Researcher: The target is protein TusB from a BD1-7 clade bacterium, possibly just one domain of it: MSQLHILGTLSPNAIDDMLPMINADDTLLLIDDAAYTAITGSSSQQRLDNIPCHVIALEEACVTRGITSPSFTTISMPEFVALSLDARHVLNWF

The starting design is an 83-residue minibinder: MTRKQLRGFLIYIKIVTQGIKDYKLPNEYLVKVAERLIEILFRAGVSVEEAERILEYVKAHPGEVERNADIILRLVNELLGQL

A model of the two together, with the target as the first chain:
């Protein structure tokens, strides 16, 4: 059973709590400050090294933070709304 | 459910509701938001009565997306302030 993980923070404690809960069939969605993990070569991105699941970022979160070439696929706010409300199992990491 | 978990779910509801408002998405999404909010509050052992009234209001007023979103946001902000 796949889960949607929504990460909205760069807090090391939140990321450390999240990582053991992720399975390969899951999806990680990056919003708010977690969008900074999409910067190639950043220390924040290194925390997600070897993550086994599909990773996507909210486009709005990247644009507002000046992230012009995010290393993950982005989705729009309408796509985020639909994806998260249609997901049967959601875990929030803030 | 812990206080931290409840806070996280309420922050999520706030973000989605604001997104529906800003992008003028269909009212059906606000119905789903209200239903998810009721589930979250029920699991947390918090009264669901106001959220249930909001769900009925949102269903009854499908053309009023902006007002419906504001009503949900007001409840969510109130709940976040209690945490």

Where do they meet?

Modeller: Along a target helix carrying F80, V81, S84 and L85, and nearby at I6, N92 and F94. The binder's first helix presents F9, I11, Y12, I15, V16, I20 and Y23, a loop adds L25, and its second helix offers Y29, K32, V33 and R36. All structures and binding changes here are computed predictions, not lab measurements.

Researcher: Is the binder mutation F9D predicted to weaken binding?

Modeller: No, it is predicted to strengthen it. F9 rests against target N92, whereas D9 hydrogen-bonds to it. A polar amide plausibly prefers a hydrogen-bonding partner to a greasy ring. This candidate becomes the parent sequence.

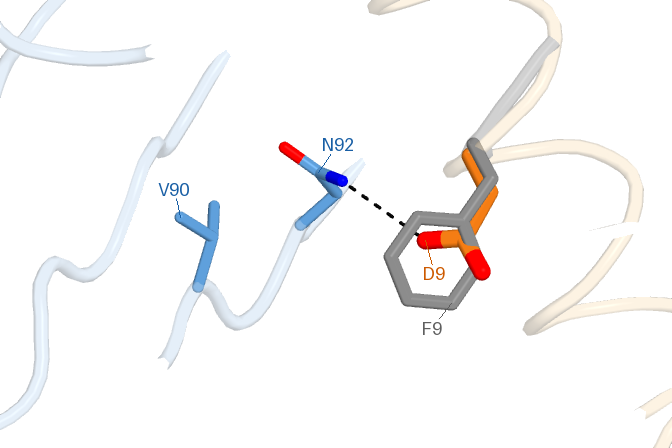
F9D beside target V90 and N92, with the old side chain gray, the new one orange and target residues blue. In every panel, a dashed line is a polar contact in that particular model; the description keeps to bonds found in a majority of the models.

Researcher: Classify predicted binding after Y12W as increased, decreased or unchanged.

Modeller: Unchanged. Both rings lie against target I6, S84 and N92 and hydrogen-bond to S84. Tryptophan gains V90 but gives up F80, apparently an even trade. The parent sequence keeps Y12.

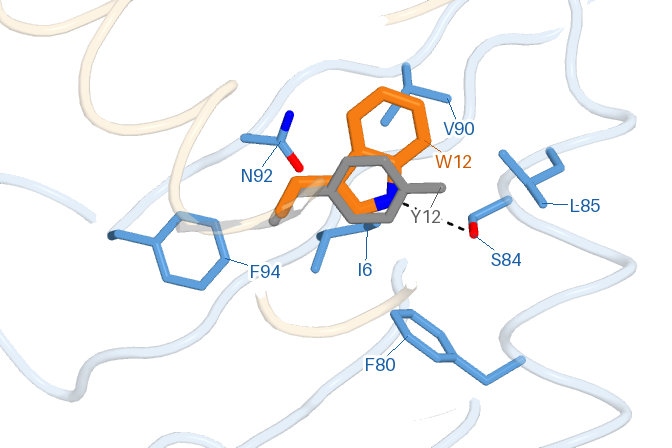
Y12W among target I6, F80, S84, V90 and N92.

Researcher: True or false: Y29H would cost the binder some predicted binding.

Modeller: False; predicted binding is retained. Histidine covers target V81, A82 and L85 just as tyrosine does, so a smaller ring seems sufficient. With no gain, it is not adopted.

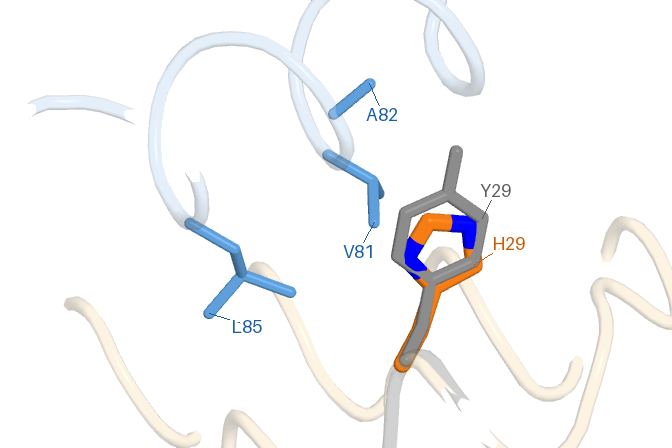
Y29H beside target V81, A82 and L85.

Researcher: Would Y12W, K24G, R36Y and L75F together make the binder better?

Modeller: Probably not; the prediction looks worse. Y36 loses the arginine's hydrogen bonds to the target backbone at L85 and A87, and binder Y29 leaves target A82. Positions 24 and 75 have no lasting target contact before or after. Since Y12W alone is neutral, I suspect R36Y, though the other mutations could disturb the fold. The candidate is dropped.

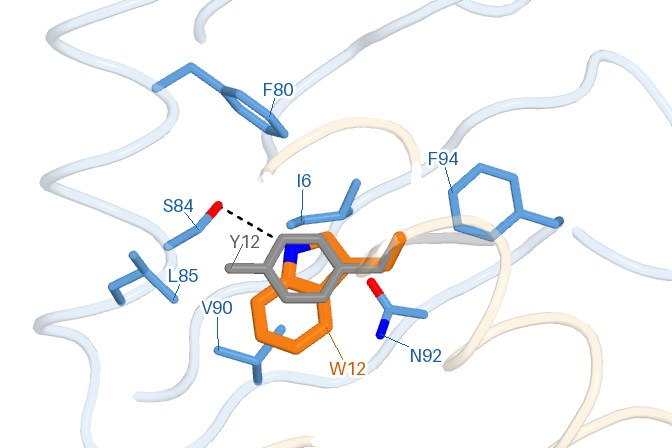
Y12W, one of this candidate's mutations, near target I6, S84, V90 and N92.

Researcher: Does I11S improve the predicted affinity?

Modeller: No, predicted affinity is steady. Serine still meets target F94, and binder Y12 now reaches that ring too, perhaps making up for the smaller side chain. The parent sequence stays.

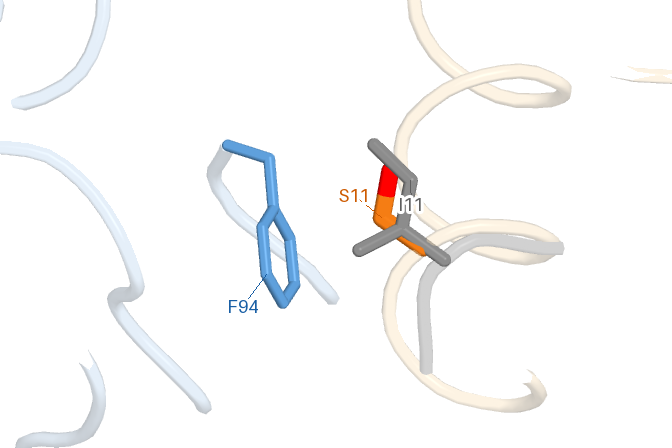
I11S next to target F94.

Researcher: Would you expect Y12R to loosen the binder's hold?

Modeller: No, the modelled hold is about the same. Arginine leaves target F80 and S84, but lies along I6, V90, N92 and F94 and hydrogen-bonds to N92. Its long stem and polar tip may stand in for tyrosine. Elsewhere, binder K4 loses a salt bridge to target D17, and binder Y23 and Y29 lose P78 and L85 respectively. Y12 stays.

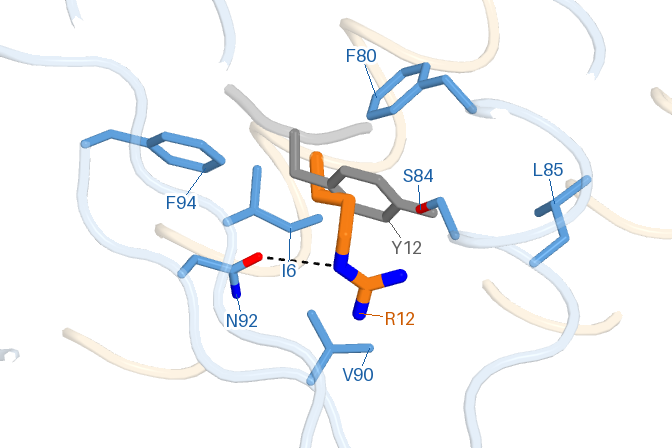
Y12R among target I6, F80, S84, V90, N92 and F94.

Researcher: Do I11V, Y12N, G19F and L25V together weaken predicted binding?

Modeller: Yes, greatly, and the binder shifts on the target. V11 leaves target F94, and the short N12 rests only on V90. F19 brings bulk against target M77 and F80 where glycine had none, while V25 trades P78 and V81 for M77. New hydrogen bonds form elsewhere, but the D9 bond to target N92 and the K4 salt bridge go. Shrinking position 12 while enlarging 19 may unseat the helix. None of this is kept.

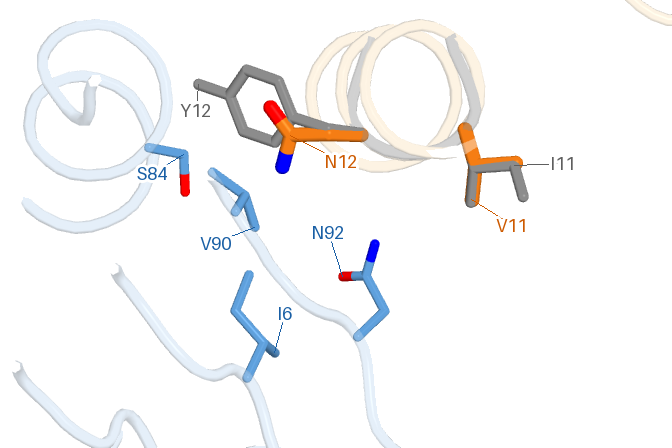
Y12N and I11V near target I6, S84, V90 and N92, with the old binder overlaid on the new pose.

Researcher: Is predicted binding increased, decreased or unchanged by Y29I?

Modeller: Unchanged. Isoleucine loses target A82 and only grazes V81 and L85, and binder K32 slips off L85. That suggests close contact at position 29 is dispensable. The parent sequence stands.

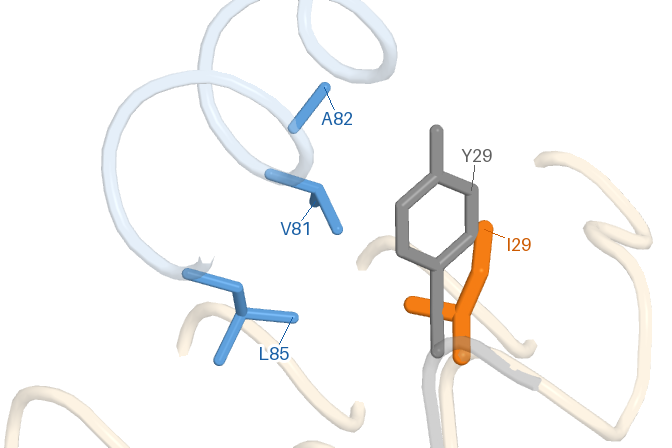
Y29I facing target V81, A82 and L85.

Researcher: True or false: combining Y12W, Y29D, V33A and A34V would sacrifice some predicted binding.

Modeller: False; binding holds in the model. W12 again swaps target F80 for V90. D29 keeps only L85, A33 just brushes that leucine, and position 34 stays clear of the target. This stretch of the second helix seems to tolerate smaller side chains, but the candidate is not adopted.

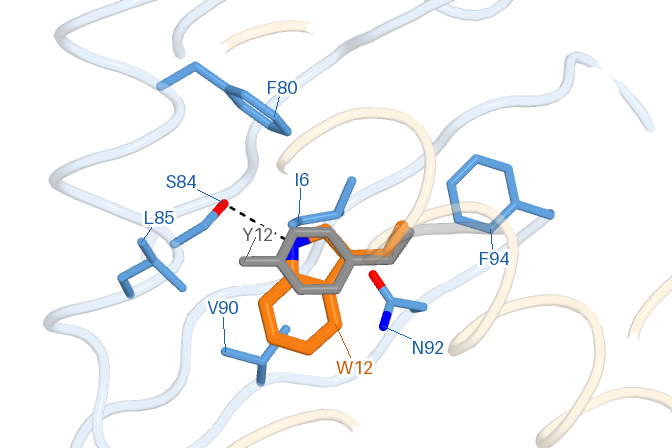
Y12W from this combination, beside target I6, S84, V90 and N92.

Researcher: Would G8F, V16Y, V33W and R36K make a better binder?

Modeller: Probably not; it looks far worse, and the model cannot place the binder reliably. In the parent sequence, G8 skims target N92 and F94, V16 sits against F80, V81 and L85, V33 meets L85, and R36 bonds to the target backbone. Large aromatics replacing small residues could prop the surfaces apart, but there are no trustworthy new contacts to confirm that. It is discarded.

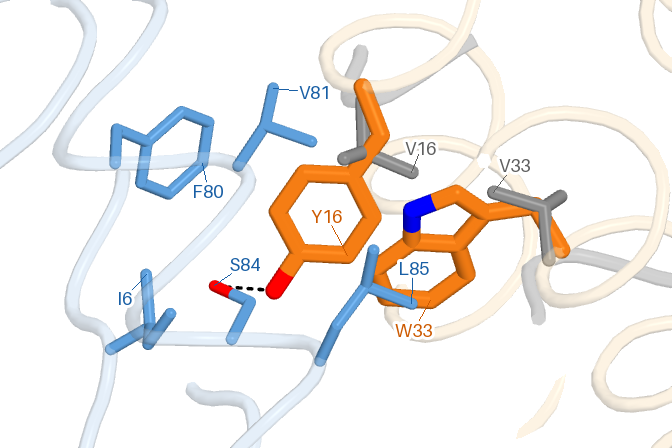
V16Y and V33W with target I6, F80, V81, S84 and L85.

Researcher: Can you tell me whether K32E raises the modelled affinity?

Modeller: It does not; modelled affinity holds level. The salt bridge to target D86 gives way to neighbouring negative charges, and binder V16 loses L85, although E32 still leans on that leucine. The contacts suggest a penalty that does not appear, perhaps because water screens the charges. K32 remains.

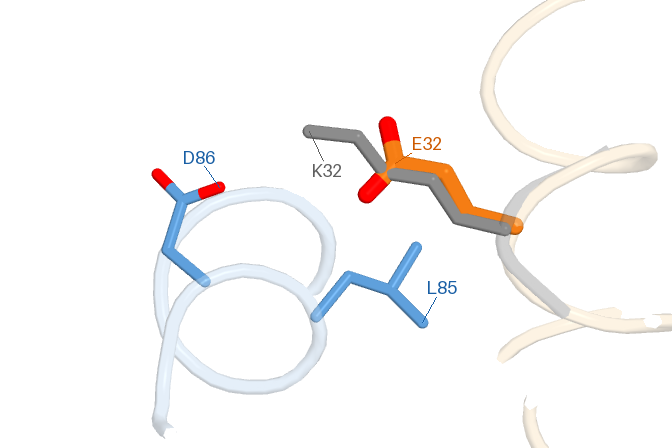
K32E beside target L85 and D86.

Researcher: Would you expect I11V, Y12I, I15T and V16Y to loosen the hold?

Modeller: Yes, it is predicted to loosen sharply. V11 keeps target F94, but I12 loses F80 and the hydrogen bond to S84. T15 retains only F80, where isoleucine also reaches I31 and F94, and Y16 trades V81 for S84. The K4 salt bridge and the R36 bond to target A87 also go. The first helix probably fits the hydrophobic patch less well, though no single mutation can be blamed. The parent sequence is unchanged.

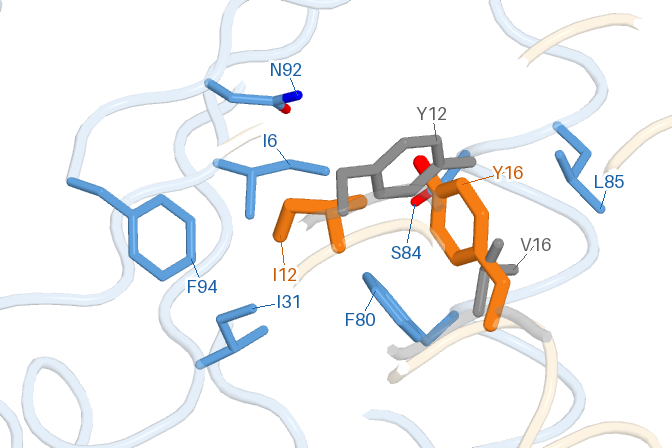
Y12I and V16Y near target I6, F80, S84, L85, N92 and F94.

Researcher: Does I20M weaken binding in the model?

Modeller: Yes, predicted binding falls. Isoleucine sits against target V81, which methionine hardly reaches. A flexible, unbranched chain may suit this spot less well than a compact, branched one. I20 stays.

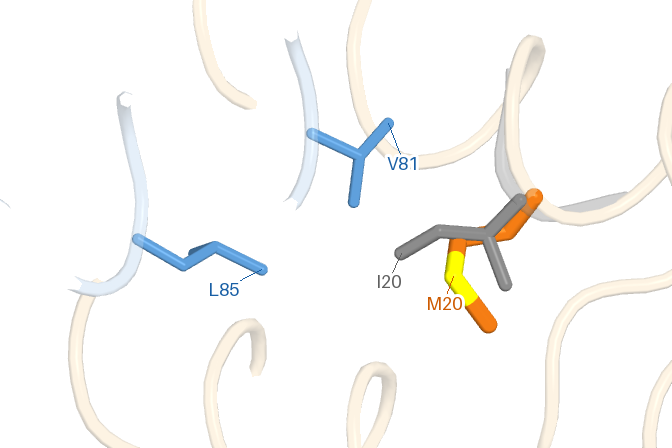
I20M near target V81 and L85.

Researcher: How do you classify predicted binding with D9Q, I15V, L25F and K32M: increased, decreased or unchanged?

Modeller: Decreased, by a lot. Q9 still hydrogen-bonds to target N92 and adds the V90 backbone, and F25 keeps P78 and V81. V15 loses F94, and M32 loses the D86 salt bridge. Binder Y12 gains a bond to the S84 backbone but leaves F80, and Y29 leaves A82. Given K32E, the salt bridge is an unlikely cause. Thinner cover of the target's phenylalanines may matter, but the contacts do not fully explain the drop. The candidate is rejected.

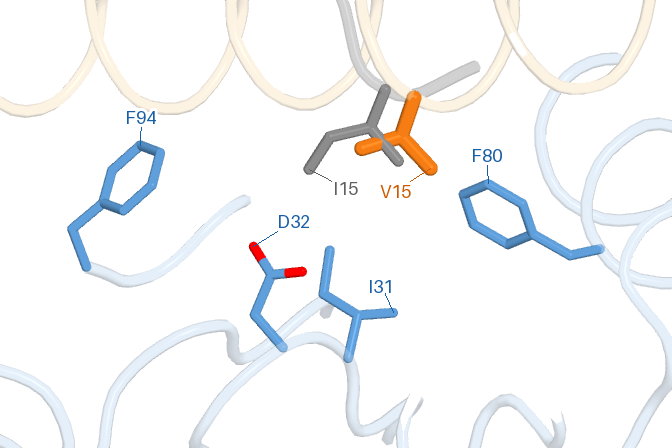
I15V among target I31, D32, F80 and F94.

Researcher: True or false: I15H, Y29I, V33W and R36I would cost predicted binding.

Modeller: True, much of the predicted binding is lost. H15 hydrogen-bonds to target D32 but gives up F94, bringing a polar ring against I31 and F80. I29 meets only L85, and bulky W33 presses on S84 and L85, while binder V16 loses L85 and K32 its salt bridge. I36 cannot make the arginine's backbone bonds. Y29I alone is neutral, so suspicion falls on the others. None is carried forward.

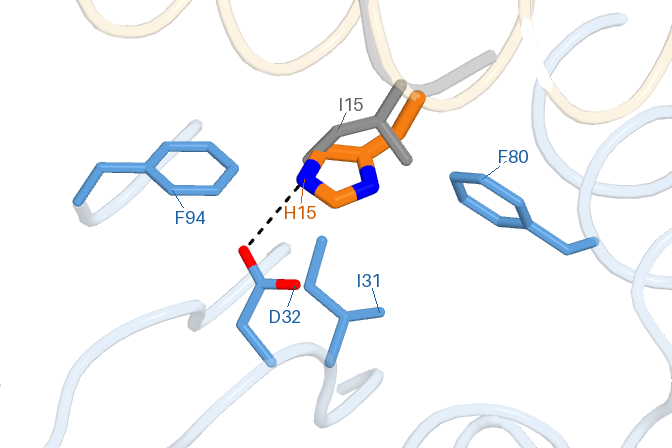
I15H among target I31, D32, F80 and F94.

Researcher: Would Y12W, I20T, Y29L and V33A improve the binder?

Modeller: Probably, yes; it is predicted to bind better and becomes the parent sequence. W12 keeps the hydrogen bond to target S84 and, in place of F80, reaches V90 and L85. L29 covers V81, A82 and L85, while A33 and binder R36 both lie against L85. Smaller neighbours may let the binder close around that leucine, though Y12W and V33A brought no gain alongside Y29D and A34V. T20 only grazes V81, as M20 does, so that lost contact alone may not explain the methionine result. No mutation can take sole credit.

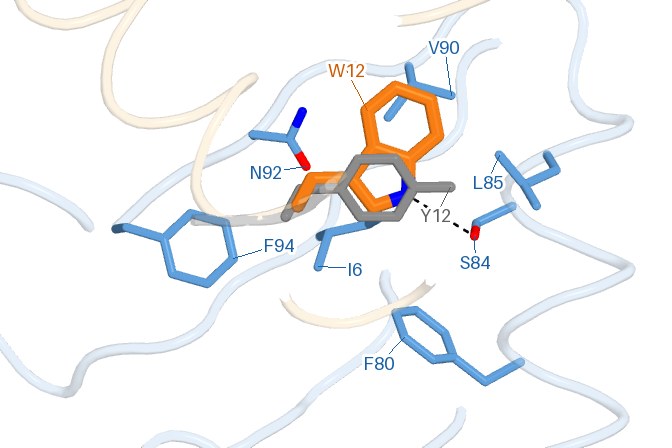
Y12W in this candidate, beside target I6, S84, L85, V90 and N92.

Researcher: Which design is best overall?

Modeller: That one, carrying F9D, Y12W, I20T, Y29L and V33A. It is predicted to bind far better than the starting design, with a confidently modelled interface: MTRKQLRGDLIWIKIVTQGTKDYKLPNELLVKAAERLIEILFRAGVSVEEAERILEYVKAHPGEVERNADIILRLVNELLGQL

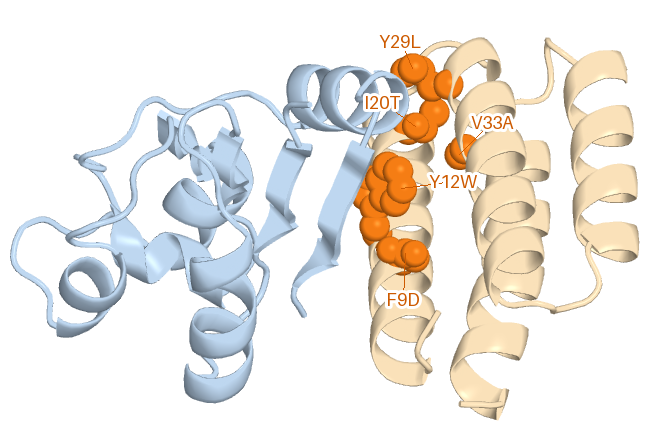
The final complex, with the target pale blue, the binder pale orange and side chains that differ from the start as orange spheres.

Researcher: What does this target want from a binder?

Modeller: The predictions favor a first helix fitted closely to the surface around target F80, L85 and F94. Binder position 9 does better with aspartate, hydrogen-bonding to target N92, than with phenylalanine. Position 12 suits a large side chain that can hydrogen-bond: tryptophan, tyrosine or arginine. I15 and V16 supply compact hydrophobic contact, Y23 and L25 cover target P78, and R36 binds the target backbone at L85 and A87. Positions 11, 29 and 32 are more forgiving, and the best design pairs leucine at 29 with alanine at 33.

They disfavor methionine at 20. They also disfavor combinations that shorten 12, replace I15 or R36, or put large aromatics at 8, 16, 19 or 33, although those mutations appear only in groups, so their individual costs remain uncertain.